# Tuning a minibinder against a Flavobacteriales carboxyltransferase domain-containing protein

The target was a carboxyltransferase domain-containing protein from a Flavobacteriales bacterium, possibly a single domain of it. Every structure and binding outcome described here was computed rather than measured.

Target sequence: MNIEILHPGVSSTIQDLGRLNGLAYGVPKCGAMDPLLLKYGNALVGNPISYPGIELTISGGKFKFLNDGHCAVVGNSLSILLNGVTRLGNQKMEVKKGDVLSVGHLQTRYAYLVTQGRLEADSYWGSFSTYELVQRGGYQGRRLLKGDVLSVKKTPETVQKVNFPVKKELIRVYPGPEFNLFSAHDITHFVSEFFNVSINSNRMGYRLDGKILDSVKNLSIISAGVIPGTIQVPPSGYPIVLMADSPCTGGYPRFAVVHPEDIGSLAQILPGEDVKFIWCYDQDKEV

Starting design: GLKKAYEKAIEAVKNKDKNAYEDYSKVFSKKYKKFLAKGDTEGLEKLFSYFNEFIIAKRKVFR

A model of the two together, with the target as the first chain:
């Protein structure tokens, strides 16, 4: 099945679950900002959960199907039209040659268009995820543009049950490696205050605007490995949550780590909206 | 103990005491430093559990 991009939306990229083996070699994981939602979409269309999909950001787009097939659009409170007729999201949908799928403005930050079969894309370190900084993976290492034509290779359907990921109001965090260097004041204020996700946030990181964490203002650490979900505190005191495209190393104190099940809920927060955290102090049992 | 300090903090929240957070945060700081110095992992877990419940209750009352 071939799909033509009639309108790419704000930013649409090919993403799978990311590069699992890149950390030791300095290659960012990348992959879906909401991995559970992509897994859900793949399960709906009978794909392996590891297959790539199209990550839609802020607004969807228009997609013309050049052949018959099946797809799903997964996300929160979606507005979907197929040939101008309203369709439900979060379910498998049959499409015919010439059909035009329109996905409107998103109610949360990310949604996924998944197709039955494997979306063909460039591989980089064993992943089809787009890494735009170095122009690798995905569709020519870049976001999709009007006129791009994507190909989907037919593959056997699988049967898997994956539950729709419920958006969490409180984002669970575990103490990070340098947690004990922060004052009790910073620790209590981090969960007592709300933060605002910076308007400049992206797939690399979400800066948290609000009360600064200043007990380690002049502390630096020797550069150390970091993973997506790590919350670093640079000298400014504004915490930064490292996200899918973040570098593999950093030199700032690692205050906290977002619970893996909650990273998608955090990712879904729109720029300028509030986030609230809660401590998981017994995290060694859950990780 | 921890439970009595928590109950006092919750009562302050129910009474809409504007100092409830600051007062309980001072208690948290003292107990946190004590348990951390002793390596009292069980004490730390309970301290955070009570503080989380306090924060949730505070948010419902003070918004």

The 63-residue binder lay with its second and third helices against a target helix and the neighbouring strand and loops. From helix 2, Y21 met target T188, H189 and S192, while F28, Y32 and L36 covered a patch spanning target F179 to T188. From helix 3, L44, E45 and F48 gathered around target Y281, F51 and I55 rested on target V191, and N52 and R59 hydrogen-bonded to the target backbone.

Each variant was compared with the parent sequence, meaning the best design up to that point. All residues numbered above 63 belong to the target.

1. F48→L changed a helix 3 ring that nestled among target F179, I187, W279 and Y281. The predicted binding call was a large loss. The variant could not be placed reliably on the target, which suggested that leucine was too small to span this hydrophobic, largely aromatic patch.

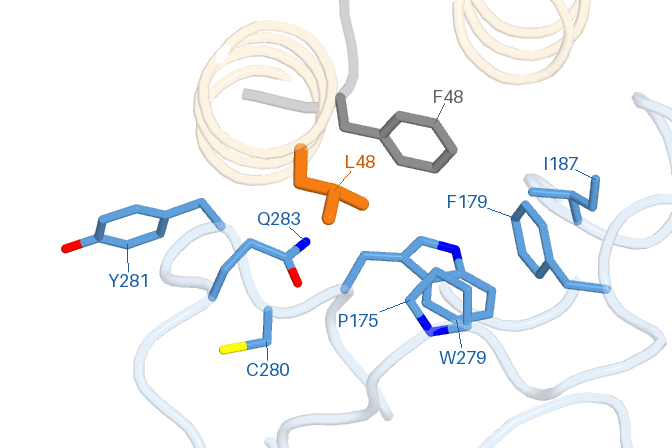
F48→L near target F179, I187, W279 and Y281, with the old side chain gray, the new one orange and target residues blue. Here and below, any dashes link polar atoms that lie close in one sampled model; the description keeps to bonds found in a majority of the models.

2. F51→I replaced the ring one turn along, which lay against target T188 and V191. This binder was predicted to be a far weaker hit than the parent sequence. No dependable binding mode emerged. A shorter, β-branched side chain probably could not cover the same surface.

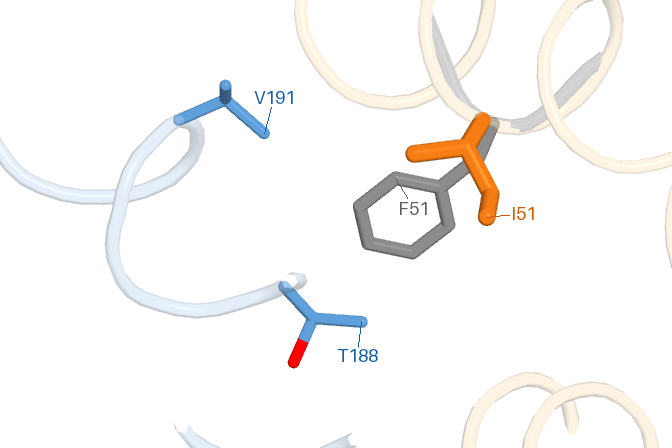
F51→I overlaid on the parent's pose, beside target T188 and V191.

3. R59→Q altered a residue late in helix 3 that leaned on target K276 and hydrogen-bonded to the backbone of V191. The predicted outcome was a large loss of affinity. The binder's placement became uncertain, perhaps because glutamine lacked the reach and bulk to secure this end of the helix.

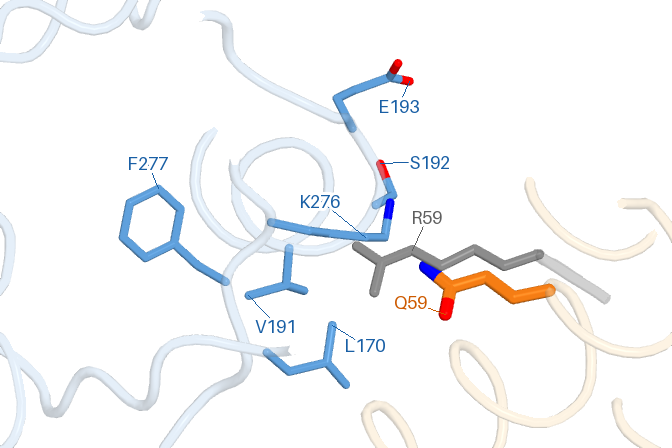
R59→Q with target V191, S192, E193 and K276.

4. Y21→F removed the hydroxyl from a helix 2 residue that hydrogen-bonded to target T188, H189 and S192. The computed call was a gain in binding, and the mutation joined the parent sequence. The phenylalanine packed against all three residues, and binder E22 gained a hydrogen bond to H189. The hydroxyl's bonds may not have repaid the cost of taking it out of water.

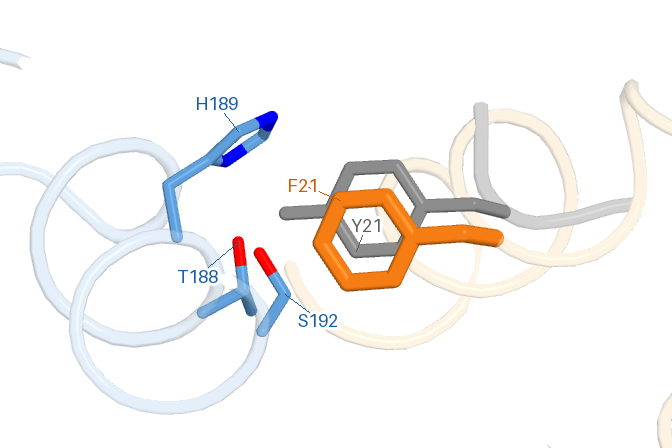
Y21→F with target T188, H189 and S192.

5. F48→I/F51→Y/K58→T changed the ring in the target's aromatic patch, the ring over target T188 and V191, and a lysine that grazed target S192. The binder was modelled as a much weaker hit than its parent. It had no credible docked arrangement. Losing F48 was a plausible cause, given variant 1, but the three effects could not be separated.

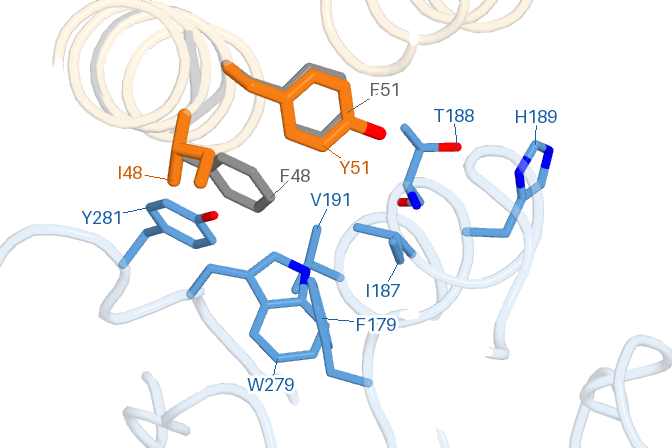
F48→I and F51→Y overlaid on the parent's pose, near target F179, T188, V191 and W279.

6. E22→N/E45→A/R59→W replaced three charged residues. In the parent, E22 hydrogen-bonded to target H189, and E45 touched target Y281 and D282. R59 lay against target L170 and K276 and bonded to the backbone of V191 and F277. The predicted outcome was a gain of affinity, and all three mutations were carried forward. N22 made no lasting contact, A45 kept Y281, and W59 spread over target S192, E193, F194 and K276. Binder S25 reached T188, and I56 took over from I55 on I278. The broad indole may have helped, as may removing an acid beside D282, but neither change was tested alone.

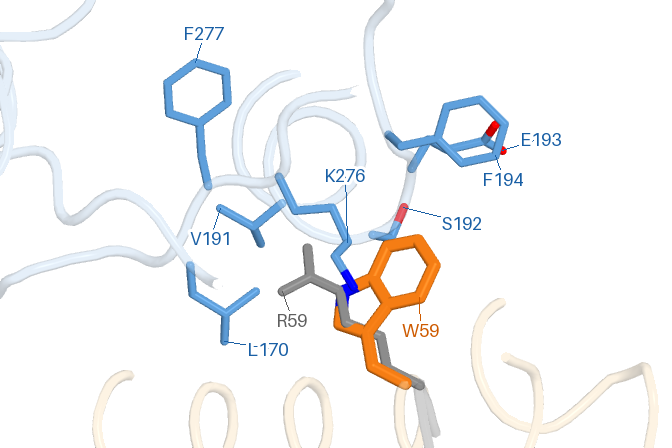
R59→W with target S192, E193, F194 and K276.

7. F28→N put a small amide in place of a helix 2 ring resting on target I187 and T188. The predicted binding call was a heavy loss. The binder adopted a different pose, with N28 hydrogen-bonded to target N200. The ring's nonpolar contact had probably helped hold the original orientation.

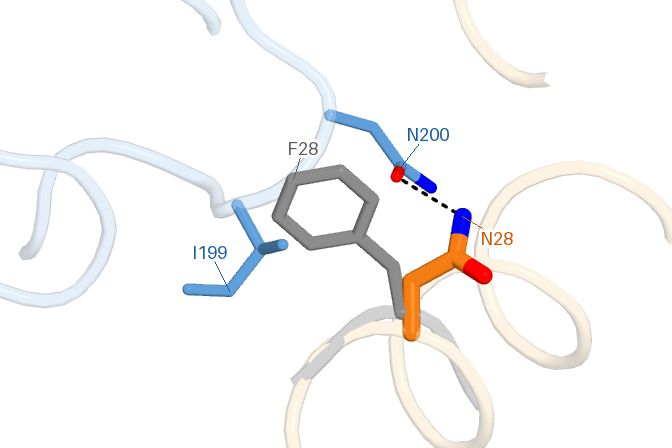
F28→N near target I199 and N200, with the parent overlaid on the variant's pose.

8. F28→I/F51→Y/I56→V altered the two rings that shared target T188, along with the isoleucine on target I278. This binder was expected to be a far weaker hit than the parent sequence. Its position could not be established with confidence. Poorer packing by the smaller side chains or an awkwardly buried tyrosine hydroxyl could each have contributed.

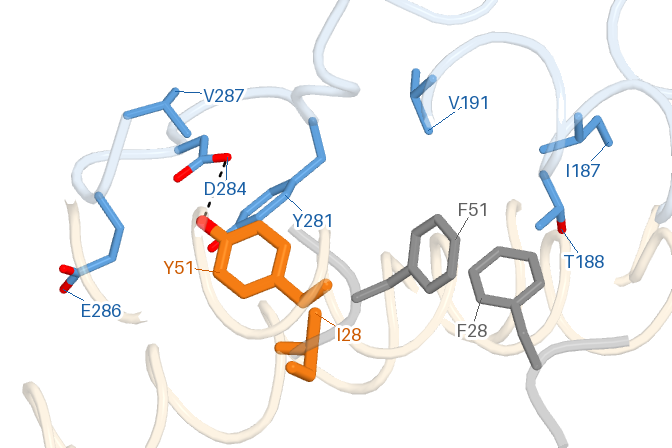
F28→I and F51→Y, with target residues including I187, T188, V191 and Y281.

9. S25→N/F48→L/R63→K changed a serine against target T188, the ring in the aromatic patch, and the terminal arginine that brushed target K276. The computed outcome was a large loss of affinity. N25 hydrogen-bonded to T188, K63 had no stable partner, and L48 retained only W279. Binder Y32 lost F179 and its bond to N180, and K58 lost a bond to the S192 backbone, although new packing appeared on target A184 and I278. As in variant 1, leucine probably underfilled the patch, though the other mutations may have added to the loss.

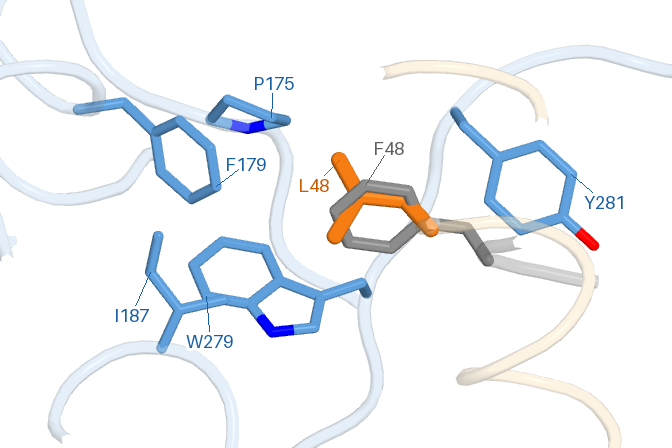
F48→L with target P175, F179, I187, W279 and Y281.

10. F48→M placed a flexible thioether where the ring met target F179, I187, W279 and Y281. The modelled binding call was a loss. Methionine kept all of those partners except F179. Nearby packing shifted, with binder S25 leaving T188 and I55 replacing I56 on I278. The drop was milder than with leucine, suggesting that a longer chain could partly imitate the ring.

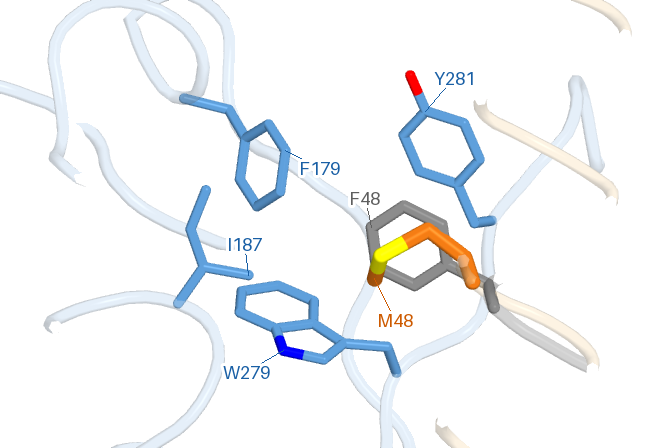
F48→M with target F179, I187, W279 and Y281.

11. F28→Y added a hydroxyl to the ring on target I187 and T188. The binder was predicted to be a much weaker hit than its parent. No trustworthy complex was obtained. The site may have offered the hydroxyl neither room nor a partner, consistent with the poor showing of polar asparagine there.

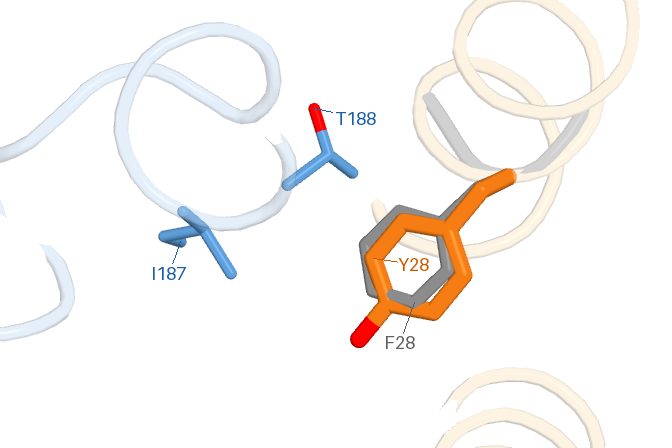
F28→Y overlaid on the parent's pose, beside target I187 and T188.

12. Y32→R/N52→T/I56→E involved both contacting helices. Y32 lay on target F179 and I187 and hydrogen-bonded to N180, N52 bonded to the backbone of target W279, and both N52 and I56 touched target I278. The predicted outcome was a steep loss of affinity. The binding mode was left unresolved. Placing charges against hydrophobic residues was probably costly, and threonine may have been too short for the backbone bond.

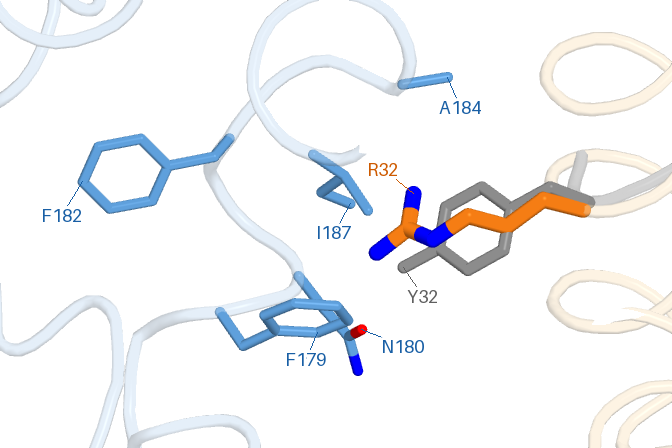
Y32→R overlaid on the parent's pose, near target F179, N180 and I187.

13. L36→H exchanged a leucine late in helix 2 that rested against target N180. The computed call was a large loss of binding. Histidine still touched N180, and only the contact between binder S25 and target T188 disappeared. The contacts did not explain so large a drop.

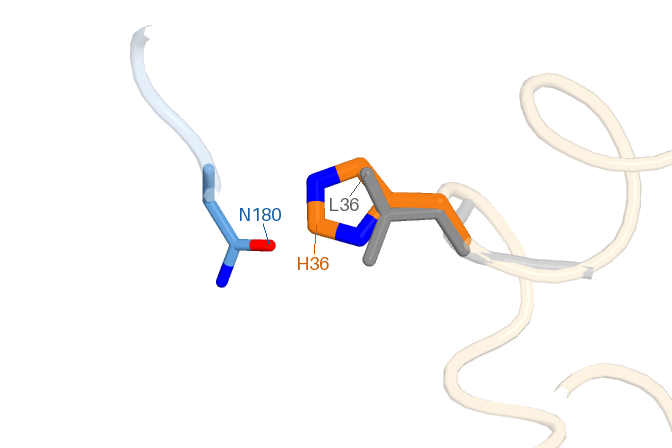
L36→H beside target N180.

14. K33→D reversed the charge of a helix 2 residue with no persistent target contact. This binder was predicted to be a stronger hit than the parent sequence, and the mutation was kept. D33 also made no lasting contact, and binder S25 slipped off target T188. A longer-range electrostatic effect was possible, but the contacts offered no explanation.

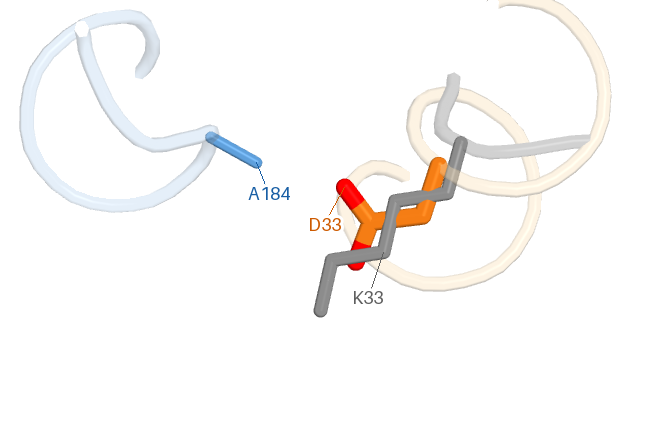
K33→D shown with target A184.

Variant 14 was the best design overall. It carried Y21→F/E22→N/K33→D/E45→A/R59→W, had a confidently modelled interface, and ranked far above the start in predicted binding.

Final design: GLKKAYEKAIEAVKNKDKNAFNDYSKVFSKKYDKFLAKGDTEGLAKLFSYFNEFIIAKWKVFR

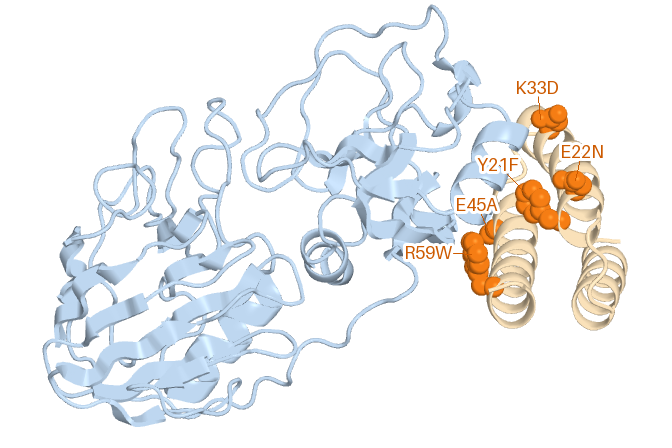
The whole final complex, with the target pale blue, the binder pale orange and side chains that differ from the start as orange spheres.

Against this target, the predictions favored a core of three binder phenylalanines: F28 on target I187 and T188, F48 among F179, I187, W279 and Y281, and F51 on T188 and V191. They also preferred phenylalanine to tyrosine at binder position 21, leucine to histidine at 36, and aspartate to lysine at 33. Position 59 appeared to need a large side chain beside target K276, although tryptophan succeeded only in company with N22 and A45. Binder Y32 and N52 supplied hydrogen bonds and I56 covered target I278, but none was varied alone.

The changes predicted to be worth avoiding were smaller or non-aromatic replacements for the core rings, a hydroxyl at 28, glutamine at 59 and histidine at 36. Tyrosine at 51 and charges at 32 and 56 were also suspect, on the weaker evidence of combined mutations.